Designing an antibody against a YjbQ family protein

The binder covers a patch of loops and short helical stretches on a YjbQ family protein from Scytonemataceae. This surface mixes acidic side chains with an arginine, a histidine, leucines and prolines. The binder is an antibody Fv, the paired variable domains of a heavy chain and a light chain.

Target sequence: MPIVNHFIEIETKQGINIHNITLQIQELIESTSIKNGQALVFSRHTTTALAINEYEERLLQDVKVYLHKLAPESDRYLHNDLHLRENIPPDEPMNAHSHLMAMTLSTSEVIPIVDGKLALGTYQSVLFFELDGPRKRTIFCQISGES

Starting design: VH: EVQLVQSGPELKKPGASVKVSCKASGYTFSNSNFNWVRQAPGQGLEWMGWIIARSSIPTYADDFKGRFVFSLDTSVSTAYLQISSLKAEDTAVYYCEREGYETNWGQGTLVTVSS VL: DIQVTQSPSSLSASVGDRVTITCITSTDIELRLNWYQQKPGKVPKLLISGASKLLPGVPSRFSGSGSGTDFTLTISSLQPEDVATYYCLQHYKGQATFGQGTKVEIK

This is the structural model for those sequences.
């Protein structure tokens, strides 16, 4: 069974920004011979996340409001006590809220591949969440299956 | 080296406004948050609130909701405290304080309000 | 806002004495308690964070203890340079409150 690995690179903006990576994953599948199998999408960072949801601008605003309600930046978090932490860069950001948001979402998604296409519903998109930024981010895509 | 340099002393009349500046250097401005602390003559320290540098979202202590406004100008790495409708009881030293890998205080700004 | 009661408001002690200052909070703040020293005419200086962690360069005669609602700053052997006003600060969940301060003097 063939397995194809690829990285998607994204330059993100500061704060919460949400990227639809569905077409990039579909293009990767089409560059392979794989017709039936799975696409594993994995976020390689602790302040990013993945989710499958509707890519609609007003919903995305509601999502940002919801995440800030769960982990307000204005709260004080133990992780942000930088002077109490060992072996950190002197310029380490105060981003505990970003880590908590990432934990509330998902690190990975697995989508079936049927007939060479992601088996997504009509309103489903694969969304990549920057929760801290700005940063250069990498998303690991592993495509496996049969021709 | 991290430094917080505050604007000079101010002498104001009741009813006027004042804007205290706190210029930061020696670190990435958006990586820390700024506390504002007041100390009236002969009195203790009072936490006024803080402002998140990345988002410019202020939080005020209960006694400082109203006439006190925190703001930022990231282009010049500067935090501001504005006080409107000054009263005699606003006479105090106002400190900015940065939280981060190291904690740093500005030198303080004396605001004197007298008729 | 969380209330903080610091005691005593002042004290006078001899060089070499053990000095104890207390802060009591109105609700459980876990370990979210800092101690500051302010010498006359100077800006405040953070001595202890997280209730018990000494900052670099702070003399070992200073120690902090406590959790929850009851916290203590101890100076094991008071020195002349320790003449200052000491403040605790609670900083729990987006709010902060200073104690009223304790003026420490040498007899």
């Amino acid at each position: 069974m063939p397995i194809v690995n690829h990285f998607i690179e994204i330059e993100t903006k500061q704060g919460i920004n949400i990227h639809n990576i569905t077409l990039q994953i579909q293009e990767l599948i089409e560059s392979t011979s794989i017709k039936n199998g799975q696409a594993l999408v994995f976020s390689r960072h602790t302040t990013t996340a993945l989710a499958i949801n509707e890519y609609e601008e007003r919903l995305l605003q509601d999502v940002k409001v919801y995440l800030h309600k769960l982990a307000p930046e204005s709260d004080r978090y133990l992780h942000n006590d930088l002077h109490l932490r060992e072996n950190i860069p002197p310029d380490e950001p105060m981003n505990a809220h970003s880590h908590l948001m990432a934990m509330t979402l998902s690190t990975s998604e697995v989508i079936p591949i049927v007939d060479g296409k992601l088996a997504l519903g009509t309103y489903q998109s694969v969304l990549f969440f920057e929760l801290d930024g700005p940063r250069k981010r990498t998303i690991f895509c592993q495509i496996s299956g049969e021709s | 080296e991290v430094q917080l340099v505050q604007s000079g002393p101010e002498l104001k009349k009741p009813g006027a406004s004042v804007k205290v500046s706190c210029k930061a250097s020696g670190y990435t401005f958006s990586n820390s948050n700024f506390n504002w602390v007041r100390q009236a003559p002969g009195q203790g320290l009072e936490w006024m609130g803080w402002i998140i540098a990345r988002s410019s979202i202020p939080t005020y202590a209960d006694d400082f909701k109203g006439r006190f406004v925190f703001s930022l100008d990231t282009s010049v790495s500067t935090a501001y405290l504005q006080i409107s409708s000054l009263k005699a009881e606003d006479t105090a030293v106002y400190y900015c304080e940065r939280e981060g890998y190291e904690t740093n205080w500005g030198q303080g700004t004396l605001v004197t309000v007298s008729s | 806002d969380i209330q903080v009661t610091q005691s005593p408001s002042s004290l006078s002690a001899s060089v070499g004495d053990r000095v104890t200052i207390t802060c009591i909070t109105s609700t459980d703040i876990e370990l979210r308690l800092n101690w500051y020293q302010q010498k006359p005419g100077k800006v405040p200086k953070l001595l202890i964070s997280g209730a018990s962690k000494l900052l670099p360069g702070v003399p070992s005669r200073f120690s902090g203890s406590g959790s929850g609602t009851d916290f203590t700053l101890t100076i094991s052997s008071l020195q002349p340079e320790d003449v200052a006003t000491y403040y605790c600060l609670q900083h729990y969940k987006g709010q902060a409150t200073f104690g009223q301060g304790t003026k420490v003097e040498i007899k």

Every structure and every effect on binding here is a computed estimate, and none has been measured. Numbering runs sequentially along each chain shown, without a standard antibody scheme. Binder residues are marked heavy-chain or light-chain, and unmarked residues belong to the target. Each mutant is built on the best design so far and compared with it, beginning with the starting design.

1. Q: Light-chain R32, in CDR-L1, rests against the target's L78 and forms a salt bridge with D81. What does light-chain R32→F do to binding? A: It is predicted to impair binding, and the mutation is not kept. The mutant cannot be placed reliably on the target. Phenylalanine trades a flexible, charged side chain for a rigid ring, but without a trustworthy structure the cause stays open.

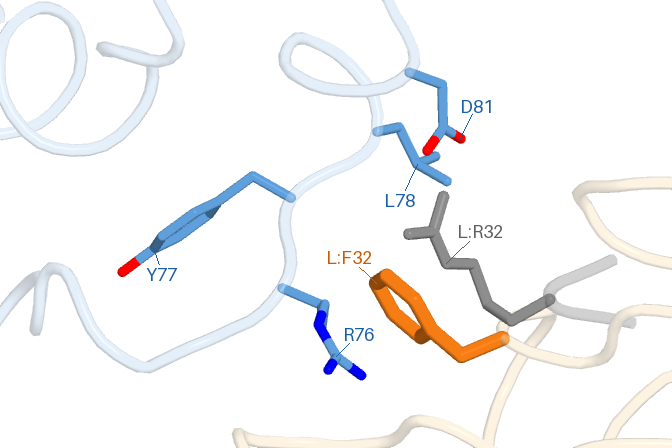
Light-chain R32→F beside the target's R76, Y77, L78 and D81, with the old side chain gray, the new one orange and target residues blue. Dashes in these pictures mark polar contacts in a single prediction; the discussion ignores those that don't recur across predictions.

2. Q: Light-chain R32→P replaces the same arginine, with its contacts to L78 and D81. Would you keep this mutant or drop it? A: Either would do, since predicted binding hardly shifts, and the starting design stays. Proline still meets L78, so the salt bridge appears dispensable. Light-chain H91 gains a hydrogen bond to R76 and other packing appears, while heavy-chain T28 and N31 lose some hold on D91 and P93. These changes may roughly cancel.

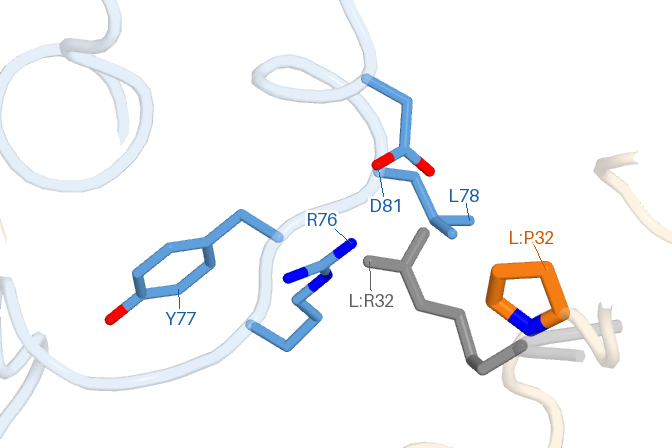
Light-chain R32→P with the target's R76, Y77, L78 and D81.

3. Q: Light-chain S49, a framework residue, hydrogen-bonds to H83 and lies against H83 and L84. Light-chain G50, in CDR-L2, only grazes L84. Would light-chain S49→R/G50→R disrupt binding? A: Yes, severely, according to the prediction, and the pair is dropped. No dependable complex emerges. Two long, charged side chains may crowd a spot that held very small ones, though neither can be blamed individually.

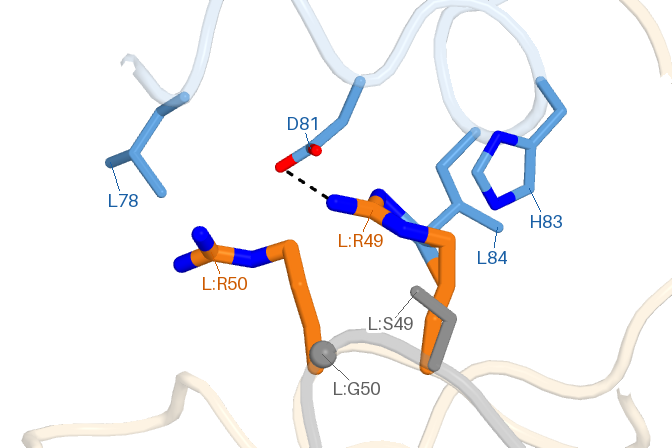
Light-chain S49→R/G50→R near the target's L78, D81, H83 and L84.

4. Q: Heavy-chain I52, in CDR-H2, sits against E73 and S74, and light-chain Q95, in CDR-L3, brushes R76. After heavy-chain I52→T/light-chain Q95→K, how well does this binder bind? A: Probably about as well as before, so neither mutation is carried forward. Threonine keeps the same packing, and lysine remains marginal. Nearby, heavy-chain W50 reaches D75, and the backbone at heavy-chain R54 and S55 hydrogen-bonds to E73, with no clear predicted benefit. Threonine branches like isoleucine, which may explain why it fits.

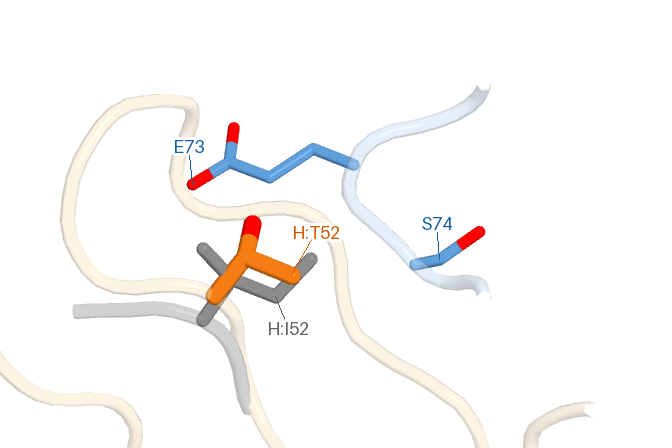
Heavy-chain I52→T against the target's E73 and S74.

5. Q: Heavy-chain N31, in CDR-H1, hydrogen-bonds to the side chain and backbone of D91 and touches P93. Heavy-chain G100, in CDR-H3, skims L82, H83 and M94. What does heavy-chain N31→Y/G100→N do to binding? A: It is predicted to impair binding greatly, and both are discarded. The mutant's position on the target is uncertain. A bulky tyrosine could disturb the bonds to D91, or asparagine could be too large for the glycine's place.

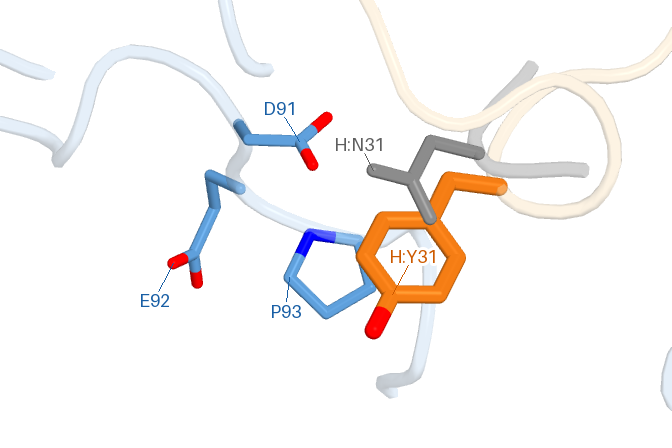
Heavy-chain N31→Y by the target's D91, E92 and P93.

6. Q: Light-chain S49 contacts H83 and L84, while light-chain L55, in CDR-L2, just reaches H83. Would you keep or drop light-chain S49→P/L55→F? A: Drop it, because predicted binding suffers. There is no reliable structure to inspect. Proline lacks serine's hydroxyl and may strain the framework strand, but the larger phenylalanine could also be responsible.

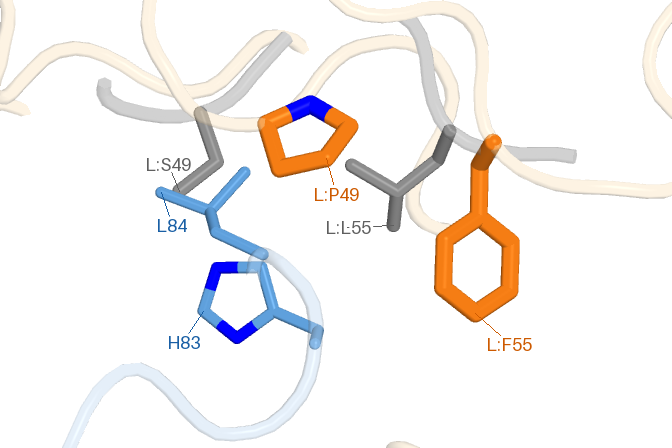
Light-chain S49→P/L55→F next to the target's H83 and L84.

7. Q: Heavy-chain S55, in CDR-H2, hydrogen-bonds to E73. Would heavy-chain S55→D disrupt binding? A: Yes, binding is predicted to weaken, so serine stays. The mutant finds no convincing placement, but chemistry suggests a reason. Serine can donate a hydrogen bond to glutamate, whereas aspartate normally cannot, and it brings a repelling negative charge.

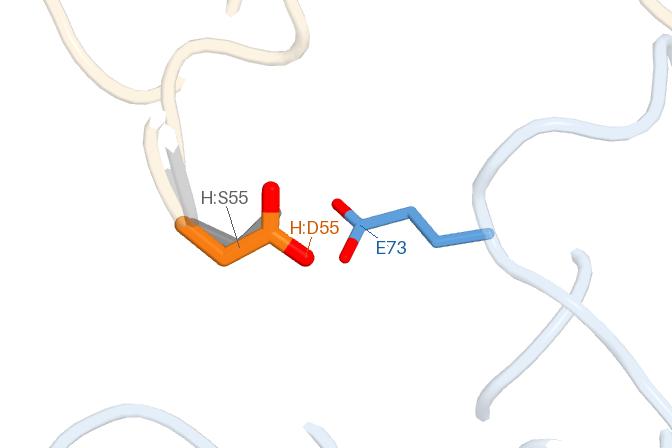
Heavy-chain S55→D opposite the target's E73.

8. Q: Heavy-chain T103, in CDR-H3, has no lasting contact with the target. After heavy-chain T103→I, how well does this binder bind? A: Far better than before in the prediction, and this becomes the best design so far. Isoleucine packs against H83, and heavy-chain Y101 picks up P89. The gain comes even though heavy-chain T28 and N31 lose contacts at D91 and P93, and heavy-chain E99 now lies near the similarly charged D81. The longer, nonpolar side chain probably covers histidine surface that threonine leaves open.

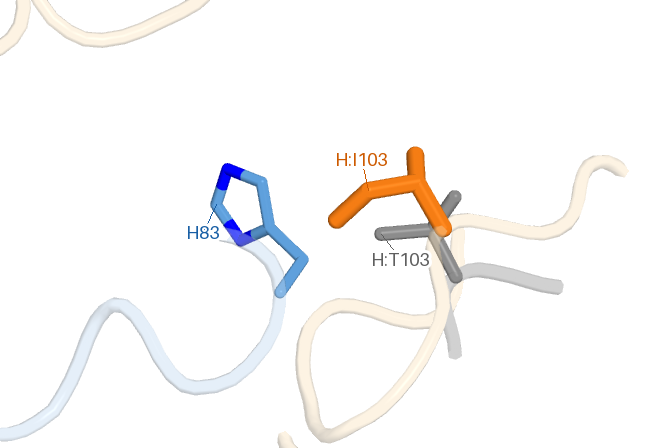
Heavy-chain T103→I with the target's H83.

9. Q: In CDR-L3, light-chain H91 leans on R76, and light-chain G94 lightly touches S74, D75 and R76. What does light-chain H91→Y/G94→S do to binding? A: It is predicted to enhance binding, and both mutations join the best design so far. Tyrosine still leans on R76, and serine remains peripheral. Light-chain K93 now packs against D75 and the backbone of light-chain Q95 hydrogen-bonds to R76, although light-chain S49 loses its packing on H83. An aromatic ring suits arginine's flat, charged end, and the loop may sit more snugly, but the credit belongs to the pair.

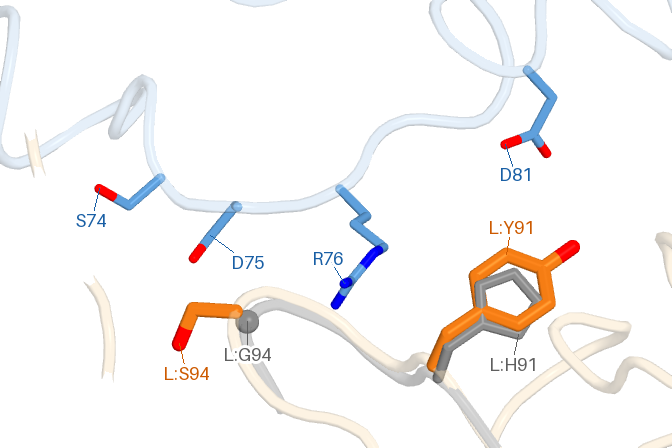
Light-chain H91→Y/G94→S near the target's S74, D75, R76 and D81.

10. Q: Heavy-chain Y101, in CDR-H3, lies across I88, P89 and P90. Would you keep or drop heavy-chain Y101→R? A: It makes little predicted difference, and tyrosine is retained. Arginine still packs against I88 and hydrogen-bonds to the backbone of I88 and P89, while heavy-chain R54 adds packing on D132. The new polar contacts seem to offset the lost contact between ring and prolines.

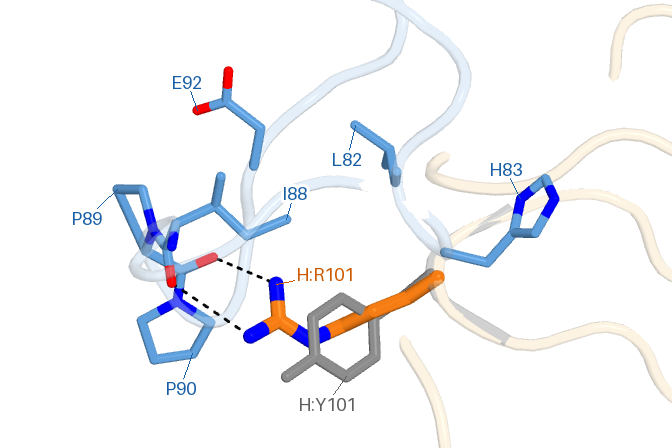
Heavy-chain Y101→R along the target's I88, P89 and P90.

11. Q: Light-chain S49 hydrogen-bonds to H83 and touches L84. Light-chain K93, in CDR-L3, packs against D75 and shares a backbone hydrogen bond with R76. Would light-chain S49→T/K93→Y disrupt binding? A: Yes, the predicted loss is large, and both are dropped. Threonine keeps L84 but loses the bond to H83, while tyrosine preserves lysine's contacts. That missing bond may matter, as may removing a positive charge beside D75, but the modest contact changes do not fully explain so steep a fall.

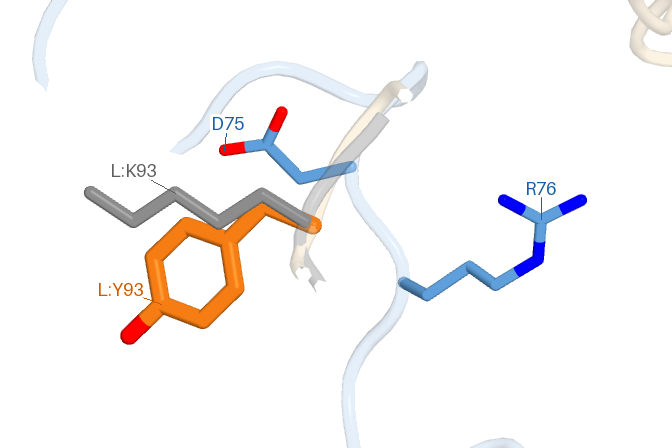
Light-chain K93→Y beside the target's D75 and R76.

12. Q: Heavy-chain E99, in CDR-H3, forms a salt bridge with R76 and sits near D81. Heavy-chain G100 now shares a backbone hydrogen bond with H83. After heavy-chain E99→D/G100→A, how well does this binder bind? A: Probably less well than before, so the pair is set aside. Both new residues only graze the target around H83 and M94. The salt bridge and backbone bond disappear, as does the hydrogen bond from heavy-chain N35 to R76. Aspartate may be too short to reach the arginine, and alanine's methyl group may shift the loop.

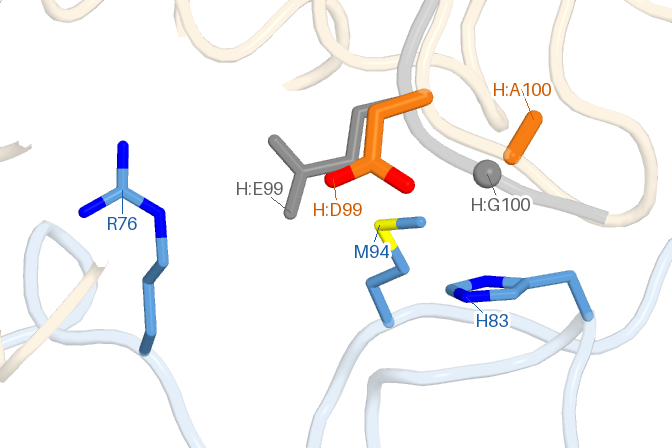
Heavy-chain E99→D/G100→A with the target's R76, H83 and M94.

13. Q: Light-chain L31, in CDR-L1, makes no consistent target contact. Light-chain R32 now packs against R76 and L78 and hydrogen-bonds to the backbone of R76. What does light-chain L31→V/R32→F do to binding? A: It is predicted to enhance binding, and the pair enters the best design so far. Phenylalanine nestles against R76, Y77 and L78, while valine grazes L78. Light-chain Y91 gains packing and a hydrogen bond with D81, and heavy-chain R54 packs against D132. The same phenylalanine fares poorly in mutant 1, so its value seems to depend on its surroundings, perhaps the new valine or the mutations kept since.

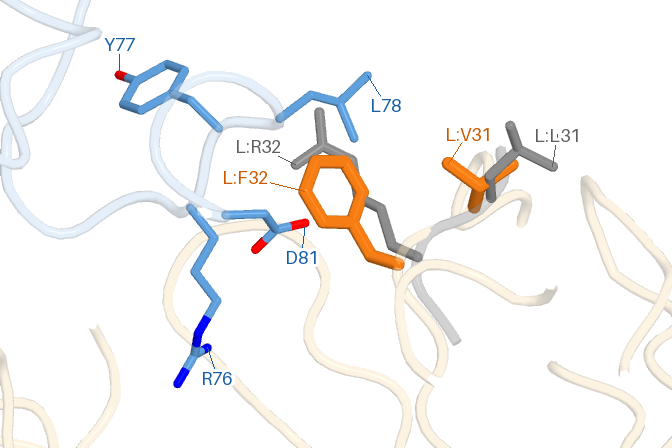
Light-chain L31→V/R32→F near the target's R76, Y77, L78 and D81.

14. Q: Heavy-chain I52 still rests on E73 and S74. Would you keep or drop heavy-chain I52→K? A: Drop it, as predicted binding suffers badly. Lysine touches E73 without forming a salt bridge and loses S74. Heavy-chain N35 lets go of R76, and heavy-chain R54 loses its bond to Q14 and its packing on D132. New light-chain contacts with S74, R76 and L78 do not compensate. Given the tolerance for threonine in mutant 4, this spot seems to need a compact shape more than an opposite charge.

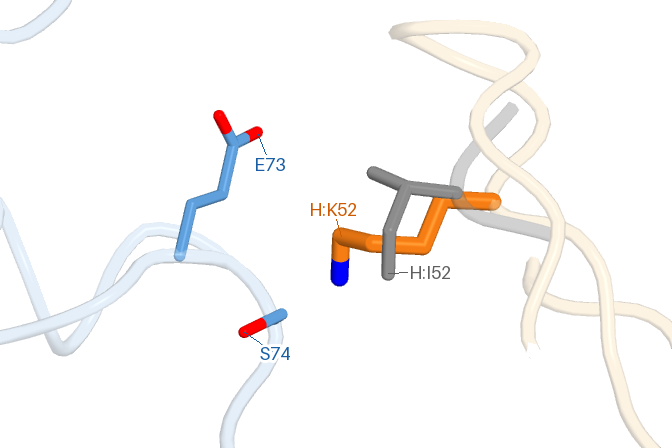
Heavy-chain I52→K against the target's E73 and S74.

15. Q: Heavy-chain E99 pairs with R76 close to D81, and light-chain Q95 hydrogen-bonds to R76 through its backbone. Would heavy-chain E99→R/light-chain Q95→T disrupt binding? A: Yes, binding is expected to weaken, and neither is kept. Threonine preserves the backbone bond, but the new arginine merely brushes H83 and M94. The salt bridge is gone, heavy-chain N35 loses R76, and heavy-chain R54 loosens on D132, despite new contacts elsewhere. Pairing with R76 probably matters more than relieving repulsion from D81, though the light-chain mutation may contribute.

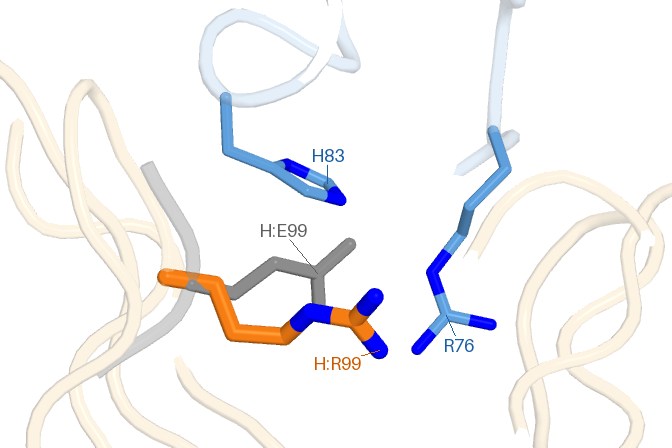
Heavy-chain E99→R near the target's R76 and H83.

16. Q: Heavy-chain S32, in CDR-H1, only just meets M94, and heavy-chain G100 has its backbone bond with H83. After heavy-chain S32→H/G100→A, how well does this binder bind? A: Probably less well than before, so the pair is dropped. Histidine packs against D91 and M94 and hydrogen-bonds to the backbone of E92, and alanine keeps the bond with H83. Light-chain S94 gains S74, but heavy-chain N35 loses its bond to R76, and heavy-chain N31 and R54 lose packing on D91 and D132. The added bulk from either mutation may nudge the heavy chain away from established contacts.

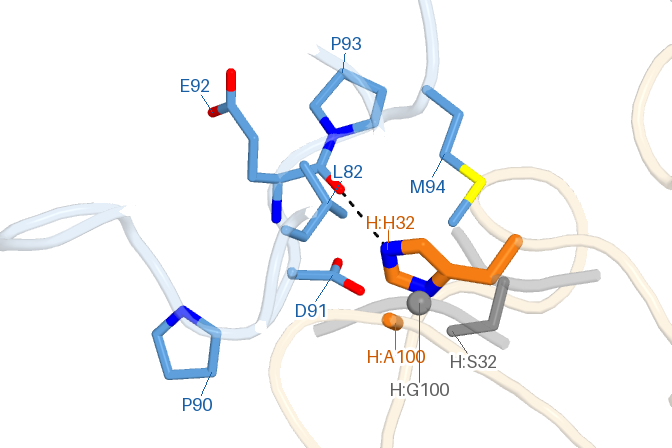
Heavy-chain S32→H/G100→A among the target's L82, D91, E92 and M94.

The best design overall is mutant 13, which carries heavy-chain T103→I and light-chain L31→V/R32→F/H91→Y/G94→S. It is predicted to bind far better than the starting design, and its interface is modelled with confidence.

Final design: VH: EVQLVQSGPELKKPGASVKVSCKASGYTFSNSNFNWVRQAPGQGLEWMGWIIARSSIPTYADDFKGRFVFSLDTSVSTAYLQISSLKAEDTAVYYCEREGYEINWGQGTLVTVSS VL: DIQVTQSPSSLSASVGDRVTITCITSTDIEVFLNWYQQKPGKVPKLLISGASKLLPGVPSRFSGSGSGTDFTLTISSLQPEDVATYYCLQYYKSQATFGQGTKVEIK

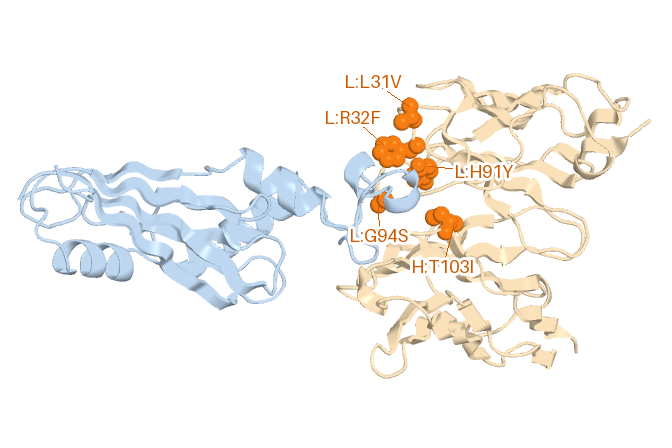
The whole final complex, with the target pale blue, the binder pale orange and side chains that differ from the start as orange spheres.

The predictions favor a binder that surrounds the target's R76. Heavy-chain E99 supplies an acid long enough to reach it, heavy-chain N35 a hydrogen bond, and light-chain K93 and Q95 backbone bonds. Heavy-chain W50 and light-chain Y91 and F32 add aromatic packing, with the phenylalanine favored only alongside the other retained mutations. Every mutant that visibly loses the bond from heavy-chain N35 is predicted to bind less well.

At H83 and L84, the predictions favor a nonpolar isoleucine at heavy-chain 103, the clearest single gain. They also favor leaving heavy-chain G100 and light-chain S49 small and unchanged, although those positions are only mutated in pairs. Toward E73 and S74, they prefer a compact, branched residue at heavy-chain 52 and a neutral hydrogen-bond donor at heavy-chain 55, while heavy-chain R54 pairs with D132. Tyrosine or arginine serves at heavy-chain 101, over the loop from I88 to P90.

The changes to avoid, by these predictions, are an acid facing E73, a lysine at heavy-chain 52, loss of the salt bridge to R76, and extra bulk where small residues already sit close to the target.